# A nanobody against a BrnT family toxin

Our target was a BrnT family toxin from Alphaproteobacteria, and the sequence we used may represent a single domain of it.

Target sequence: MFEWDEKKNRSCKEERGFDFSIVHDFDFATAVIFADDRKDYGEIRYKAYNMIAGVLYNVVFTLRGQNLRIISIRRVHEKEGKRYGF

Starting nanobody: EVQLVESGGGLVQAGDSLRLSCTASGRTSGSPIVAWFRQAPGKEREFVSVIIRRTGSTDYADSVRGRFSISADSAKNTVYLQMNSLKPEDTAVYYCAVANFYYNRDTGRNDTEIHWGQGTQVTVSS

Folding the sequences together gives this model.
Amino acid sequence: MFEWDEKKNRSCKEERGFDFSIVHDFDFATAVIFADDRKDYGEIRYKAYNMIAGVLYNVVFTLRGQNLRIISIRRVHEKEGKRYGF
Amino acid sequence: EVQLVESGGGLVQAGDSLRLSCTASGRTSGSPIVAWFRQAPGKEREFVSVIIRRTGSTDYADSVRGRFSISADSAKNTVYLQMNSLKPEDTAVYYCAVANFYYNRDTGRNDTEIHWGQGTQVTVSS
């Protein structure tokens, strides 16, 4: 199951024009995923890259019990995408 | 249907080493995240180490960095935690967790499942 902070979810919608529910269209099974070594006390973050309808996204998330917690979602420009084979 | 079995725990002396194994049976996604957590008596479960099996990317809690090493054997569907220079404060039940990702045909949406092992006890005496 996915979860998120509703304040961050609203901020994403206001600033970027989509909310975190777009994650249900994100294919993690074929995504390029890395551990993000920037730490948030006692918790490790991951970043995942994949396409949704031809647009490349970066999803930052962590594991919380039975849930995958979404931290942020952003669109990815071409230069960054090429670094990960997109 | 995914089951995780931890093994390799035991009773050791301070300064000793142990190697834990986490073996998954059943179907996993092509890019699972495998993490180790531990829980000491009376404390909350805490992160220890993680590996992204597809890329080999790893990270560690500060308390174990430089002493513990995580690795994967994709052919055996197994992840290892090598624990060196063990200290009494490493005493805990160690759990592995796997995040699986799948397409849910019933909802038409991508989803995730997180599976936990039953744990293996590590006890480090002084």

Residues are numbered sequentially along each chain, not by an antibody scheme. On the target, the site spanned a helical region around His24 and Phe28, strands bearing Ile33, Tyr46, Phe61, Leu63 and Leu68, and loop residues including Met1, Phe2 and Gln66.

All the structures and binding outcomes here are computational predictions, not measured results. Each variant was built on the best design so far, the incumbent, and compared with it. Mutations always refer to the nanobody.

## CDR3 and CDR2 along the site

We began with Ser57→Ala, Asn110→Ile and Ile114→Leu, and the modelled interaction got much weaker. In CDR2, Ser57 had only grazed the target's Phe34 and Ala35. In CDR3, Asn110 had hydrogen-bonded to the target's His24 and Phe26, while Ile114 lay against its Leu63, Gln66 and Asn67. The variant could not be placed reliably, and no single mutation could be blamed.

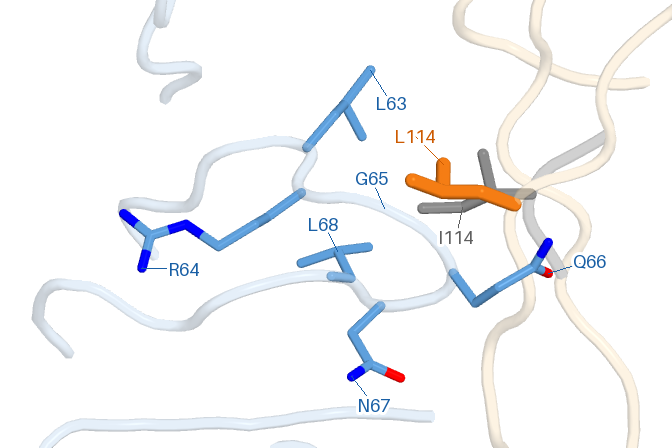
Ile114→Leu beside the target's Leu63, Gln66 and Asn67, with the old side chain in gray, the new one in orange and target residues in blue. Throughout, dashed lines are the polar contacts of just the one model drawn; the discussion ignores those that don't recur across predictions.

Asp111→Leu left predicted binding essentially unchanged. The aspartate had brushed the target's Met1 and Phe2, and the leucine brushed Phe2 and His24. A hydrophobic side chain presumably had too little surface to cover here, and the starting design remained the incumbent.

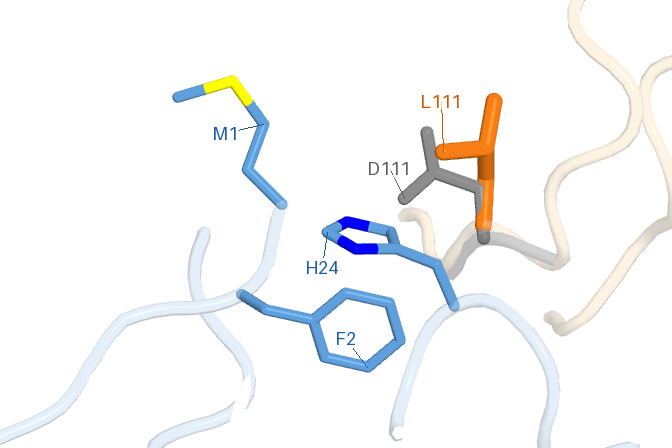
Asp111→Leu near the target's Met1, Phe2 and His24.

Next came Phe101→Tyr, Arg109→Lys and Asp111→Glu, a combination strongly disfavored by the calculation. Phe101 had rested on the target's Phe28, Ala29 and Leu68, and Arg109 on its His24. Each substitution looked conservative, yet together they left no dependable model of the complex.

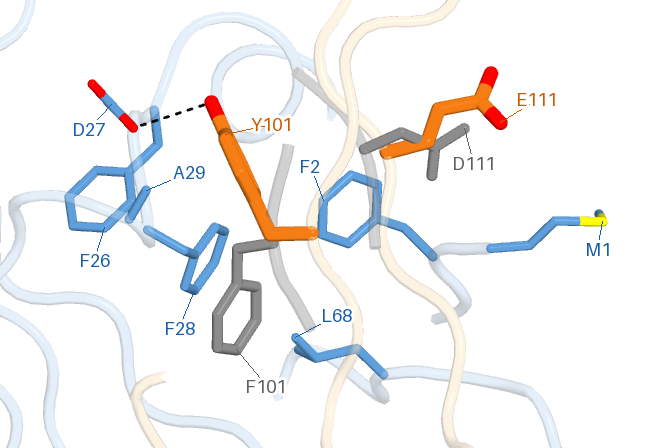
Phe101→Tyr and Asp111→Glu with the target's Met1, Phe2, Phe28, Ala29 and Leu68.

With Ile52→Ala, Asn110→Asp and Asp111→Ser, predicted binding was greatly reduced. Ile52 in CDR2 had covered the target's Ile33, Phe34, Ala35 and Tyr46. Shortening it removed nonpolar bulk, while aspartate at 110 lacked asparagine's side-chain hydrogen-bond donor. Either could have mattered, but there was no trustworthy structure to inspect.

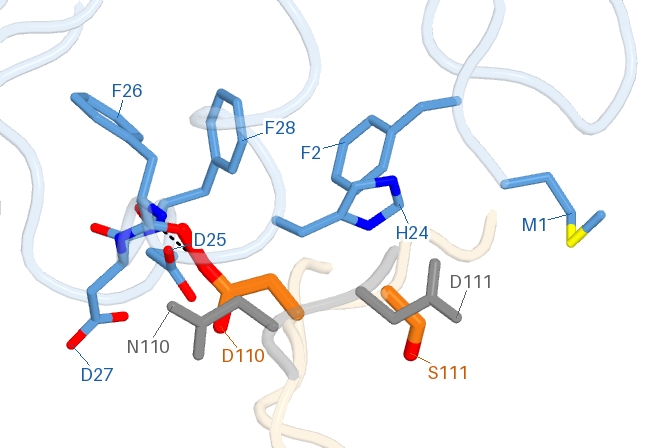
Asn110→Asp and Asp111→Ser with the target's Met1, Phe2 and His24 through Phe28.

Asn110→Val on its own made the modelled interaction far weaker. The asparagine had paired its backbone with the target's His24 and hydrogen-bonded to the backbone of Phe26, whereas the valine variant found no convincing placement. Valine branches right beside the main chain and has no polar group, so it may have suited neither that backbone pairing nor its polar surroundings.

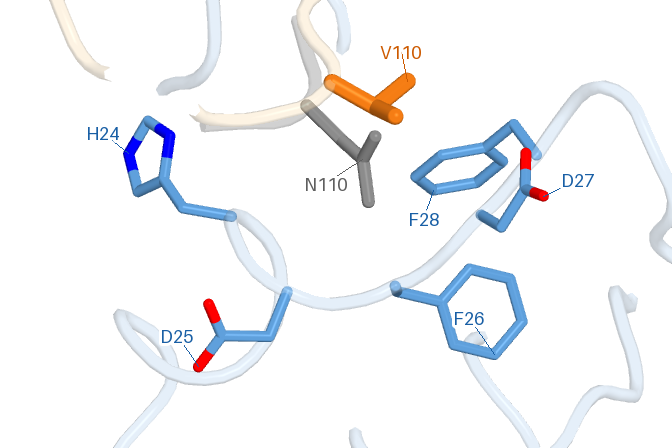
Asn110→Val beside the target's His24, Asp25 and Phe26.

The calculation also heavily disfavored Ser57→Val, Arg109→Gln and Thr112→Pro together. Thr112 in CDR3 had touched the target's Met1, Phe2 and Leu68 and shared a backbone hydrogen bond with Met1. Proline lacks a backbone NH and restricts loop shape, which made it a suspect, but three changes and an unreliable model allowed no verdict on it.

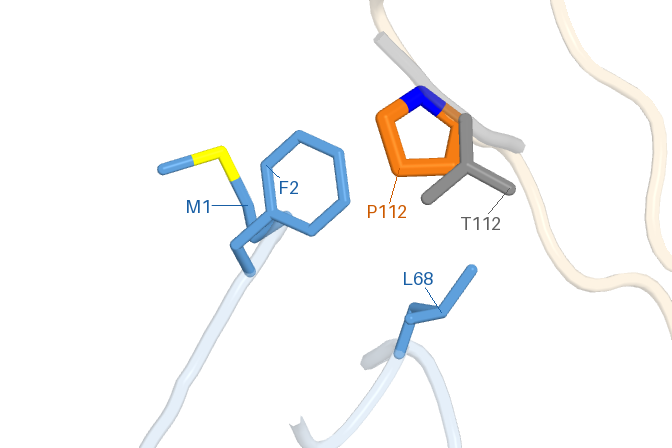
Thr112→Pro next to the target's Met1, Phe2 and Leu68.

Asn110→His improved predicted binding and became the incumbent. Histidine kept the hydrogen bonds to the target's His24, gave up the one to Phe26, and spread across His24, Asp25, Phe26 and Asp27. Its flat, polar ring probably covered more of this stretch while preserving the backbone pairing. Elsewhere, the nanobody's Arg54 gained a hydrogen bond to the backbone of the target's Ala31, and its Arg65 was no longer close to the like-charged target Lys39.

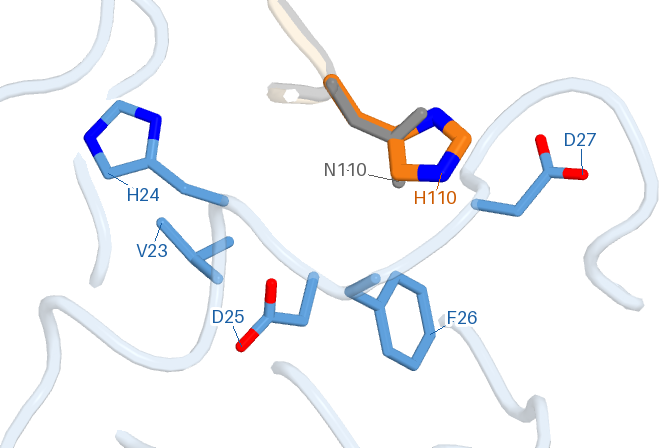
Asn110→His alongside the target's Val23 through Asp27.

## The target's N-terminus and strands

Asn100→Asp with Thr112→Phe made the modelled interaction stronger, and both were carried forward. Position 100 had no persistent target contact before or after. Phe112 lost threonine's backbone bond to the target's Met1, but still lay against Met1, Phe2 and Leu68 and now reached Asn67. A larger ring on this mostly nonpolar patch was a plausible explanation, although it was not tested alone. CDR2 contacts also shifted, with Thr55 gaining a hydrogen bond to the target's Ile33 backbone as Arg54 lost its bonds to the target's Thr30 and Ala31.

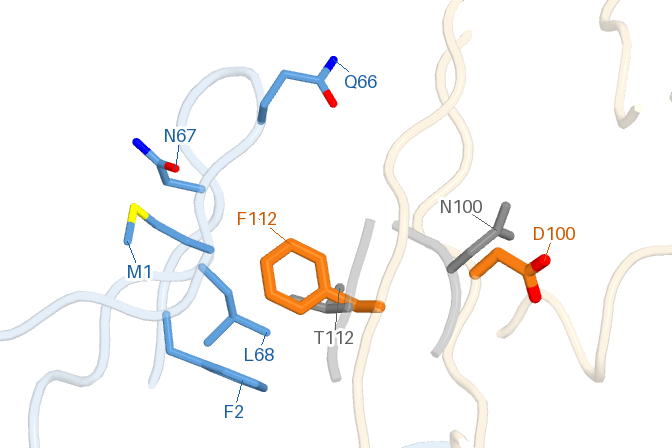
Thr112→Phe and Asn100→Asp with the target's Met1, Phe2, Asn67 and Leu68.

Predicted binding fell sharply with Ile33→Thr and Ile52→Pro. The nanobody's Ile33, in CDR1, had lain on the target's Tyr46, Phe61 and Leu63, and threonine held none of these contacts. Proline at 52 lost the target's Tyr46 and only skimmed its Ile33. The pair apparently uncovered the hydrophobic face of the strands, and a new salt bridge from the nanobody's Arg65 to the target's Asp37 did not compensate.

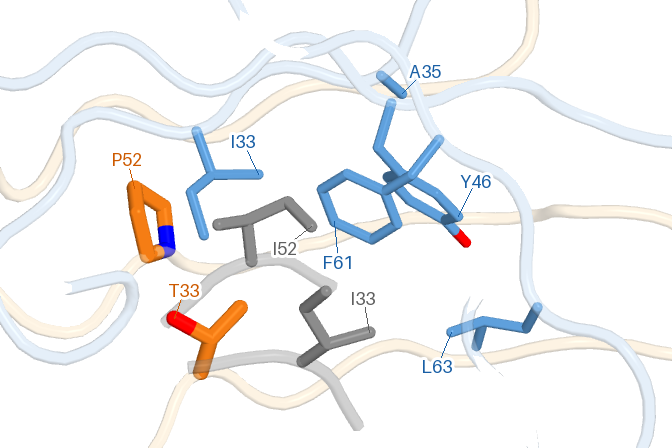
Ile33→Thr and Ile52→Pro facing the target's Ile33, Tyr46, Phe61 and Leu63.

Pro32→Val, Arg105→Tyr and Phe112→Tyr were favored by the calculation and together formed the next incumbent. Positions 32 and 105 made no lasting target contact before or after the change. Tyr112 retained the ring's neighbors and added hydrogen bonds to the backbones of the target's Met1 and Leu68, suggesting that its hydroxyl had found polar partners at the patch's edge. The nanobody's Arg54 and Trp116 also regained bonds to the target backbone. Indirect effects of the other two mutations could not be excluded.

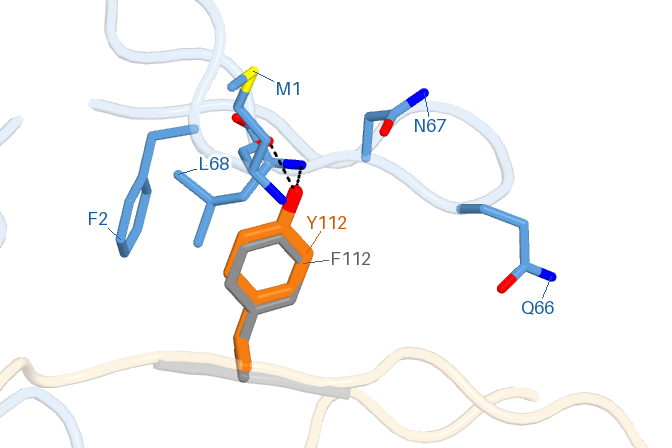
Phe112→Tyr among the target's Met1, Phe2, Gln66, Asn67 and Leu68.

## CDR3 and its neighbors across the interface

Arg109→Ser made no appreciable difference to predicted binding and was not kept. Serine touched the target's His24 as arginine had, so neither length nor positive charge seemed necessary there.

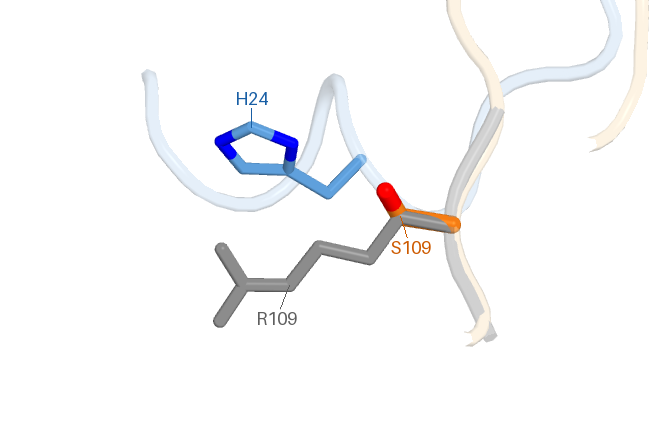
Arg109→Ser beside the target's His24.

The calculation was likewise indifferent to Ala99→Val, in CDR3. Alanine had contacted the target's Leu63, while valine contacted Leu68, and neighboring side chains exchanged partners. The extra bulk seemed to rearrange the packing without adding to it, so the incumbent stood.

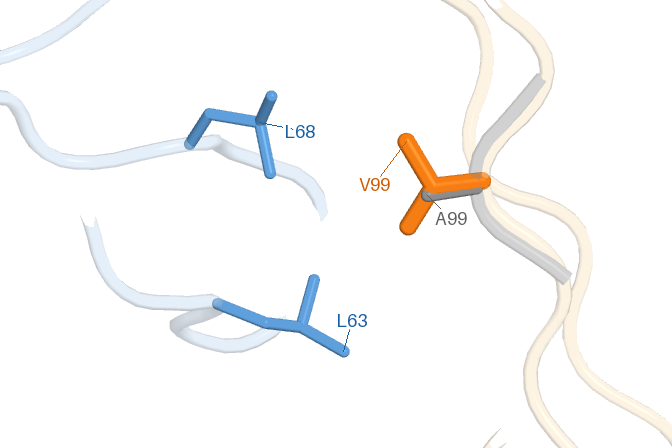
Ala99→Val near the target's Leu63 and Leu68.

For Ile52→Ala, this time alone, the modelled interaction got weaker. Isoleucine had spanned the target's Ile33, Ala35 and Tyr46, but alanine reached only Ile33. As the proline variant had hinted, this position appeared to need enough nonpolar length to reach Tyr46.

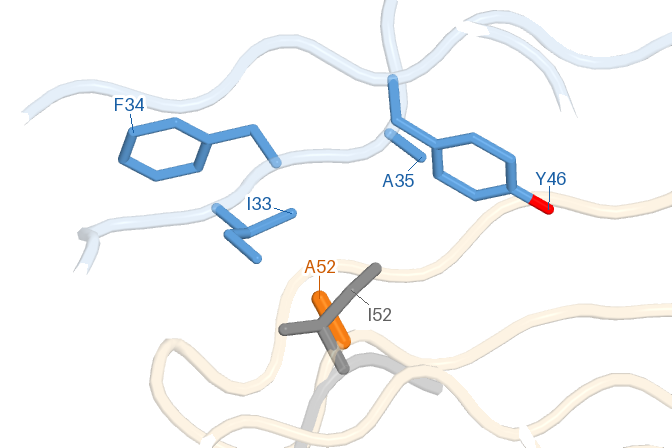
Ile52→Ala opposite the target's Ile33, Phe34, Ala35 and Tyr46.

With Glu113→Ala, predicted binding stayed about level, and glutamate was retained. Neither side chain engaged the target consistently, even though the CDR3 residues on both sides did.

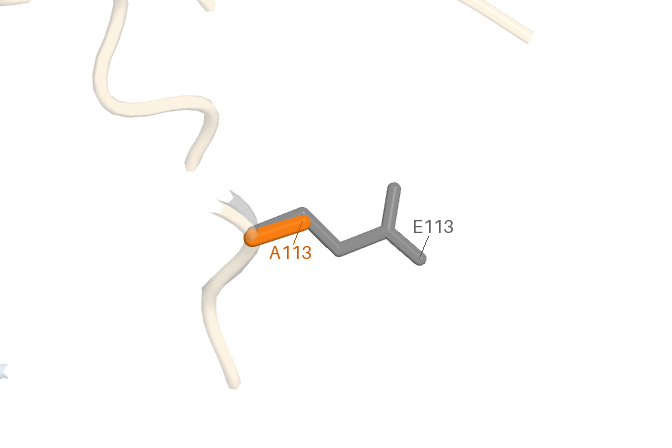
Glu113→Ala, with no target residue close enough to be drawn.

Phe101→Ile was strongly disfavored by the calculation. In the incumbent, the ring sat among the target's Phe28, Ala29, Phe61 and Leu68, bridging helix and strands. The isoleucine variant yielded no reliable complex, suggesting that hydrophobicity alone could not replace the ring's shape and reach.

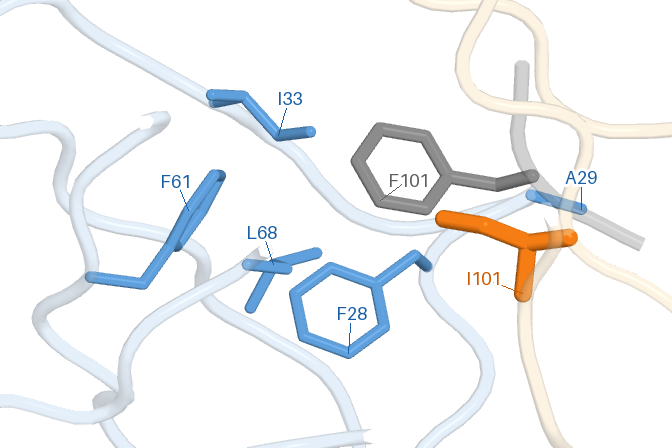
Phe101→Ile amid the target's Phe28, Ala29, Phe61 and Leu68.

Ile114→Gly greatly reduced predicted binding. The contacts with the target's Leu63, Gln66 and Asn67 gave way to faint ones with Gly65 and Gln66. The nanobody's Tyr112 shifted toward the target's Leu63 and Gly65, losing its hydrogen bonds to Met1 and Leu68. Ile114 therefore seemed both to cover the target and to hold its neighbor in place, and glycine's flexibility may have added to the cost.

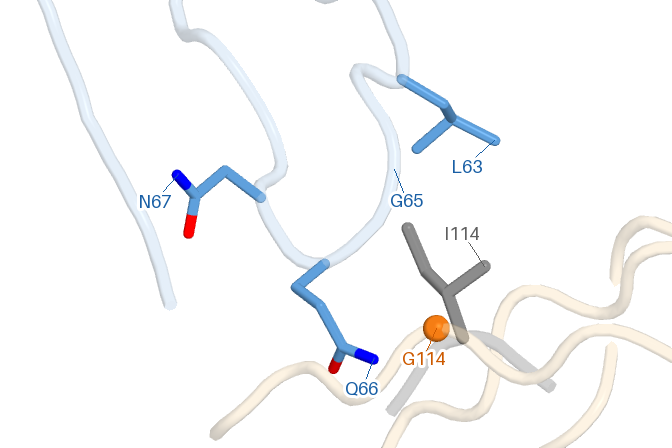
Ile114→Gly beside the target's Leu63, Gly65, Gln66 and Asn67.

The modelled interaction was also much weaker with Phe101→Tyr alone. Tyrosine kept the target's Phe28, Ala29 and Leu68 but lost Phe61. The nanobody's Ile114 slipped off the target's Leu63 and Asn67, and its Trp116 lost the bond to the target's Gly65. Here the hydroxyl made no hydrogen bond to the target, unlike at 112, and it probably fitted poorly in this nonpolar pocket.

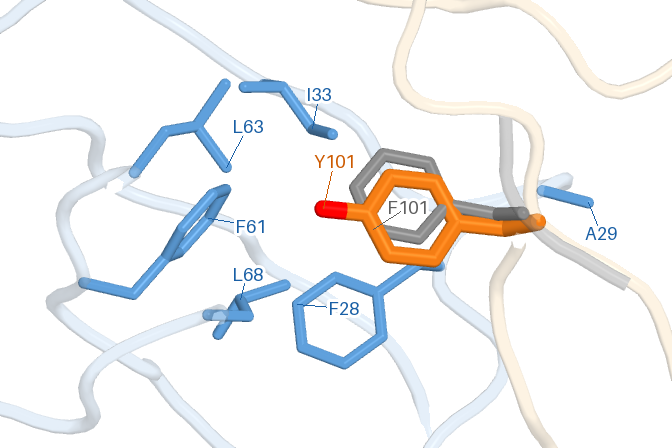
Phe101→Tyr with the target's Phe28, Ala29, Phe61, Leu63 and Leu68.

Ser31→Ile, Val34→Leu and Ala99→Val together left predicted binding roughly where it was, and none was adopted. The two CDR1 positions stayed out of regular contact with the target. Val99 touched the target's Leu63, as alanine had, while the nanobody's Ile33 and Ile114 lost contact with it. Once more, added bulk seemed only to redistribute the packing.

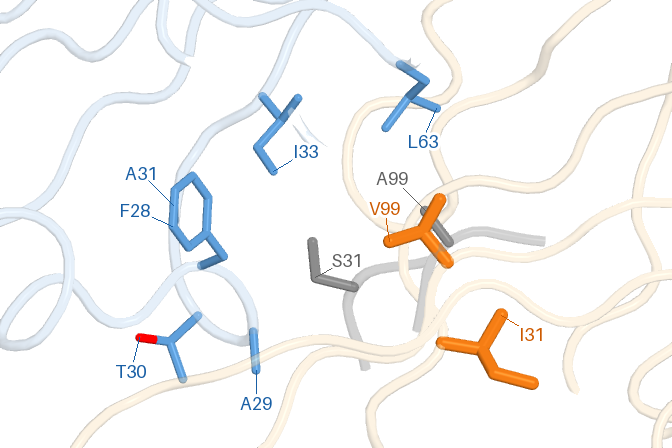
Ala99→Val and Ser31→Ile with the target's Phe28 through Ala31, Ile33 and Leu63.

Phe101→Leu caused a large drop in predicted binding. Leucine held on to the target's Phe28 but lost Ala29, Phe61 and Leu68, and a new salt bridge between the nanobody's Asp59 and the target's Lys39 did not make up for it. Taken with isoleucine and tyrosine, this pointed to a pocket best filled by a plain aromatic ring.

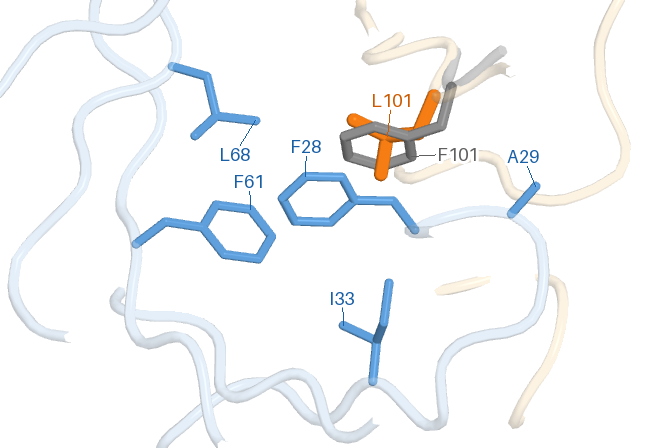
Phe101→Leu among the target's Phe28, Ala29, Phe61 and Leu68.

## The whole interface

The best design overall was the incumbent established by the tenth variant. It differed from the start by Pro32→Val, Asn100→Asp, Arg105→Tyr, Asn110→His and, by way of phenylalanine, Thr112→Tyr. Its predicted binding was greatly improved, and its interface was modelled with confidence.

Final nanobody: EVQLVESGGGLVQAGDSLRLSCTASGRTSGSVIVAWFRQAPGKEREFVSVIIRRTGSTDYADSVRGRFSISADSAKNTVYLQMNSLKPEDTAVYYCAVADFYYNYDTGRHDYEIHWGQGTQVTVSS

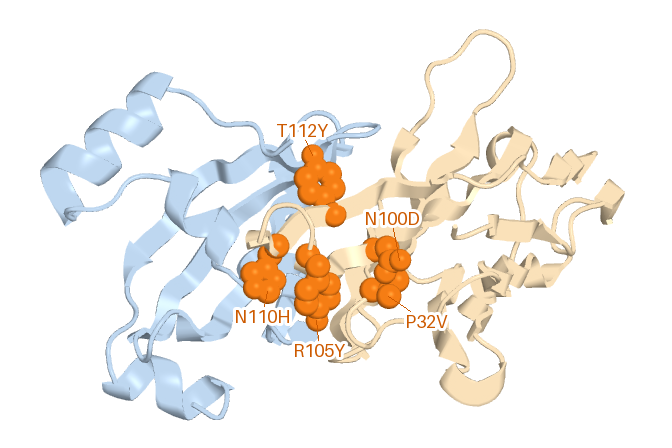
The final complex, with the target in pale blue, the nanobody in pale orange and the side chains that differ from the start as orange spheres.

So what did the predictions favor against this target? First, they favored a hydrophobic center: phenylalanine at nanobody position 101, between the target's Phe28 and Phe61, and isoleucine at 114, against its Leu63. Isoleucines at 33 and 52 covered the strands around the target's Tyr46, though only 52 was tested alone.

At the edges, they favored rings with polar groups. Histidine at 110 lay along the target's His24 through Asp27 while keeping the backbone pairing. Tyrosine at 112 bonded to the target's Met1 and Leu68, although it arrived alongside other mutations. Positions 99, 109, 111 and 113 each tolerated a substitution without predicted gain.

The changes to avoid, by these calculations, were valine at 110, shrinking 52 or 114, and replacing the ring at 101 with an aliphatic side chain or giving it a hydroxyl. New salt bridges at the rim did not rescue predicted binding when the hydrophobic center was lost.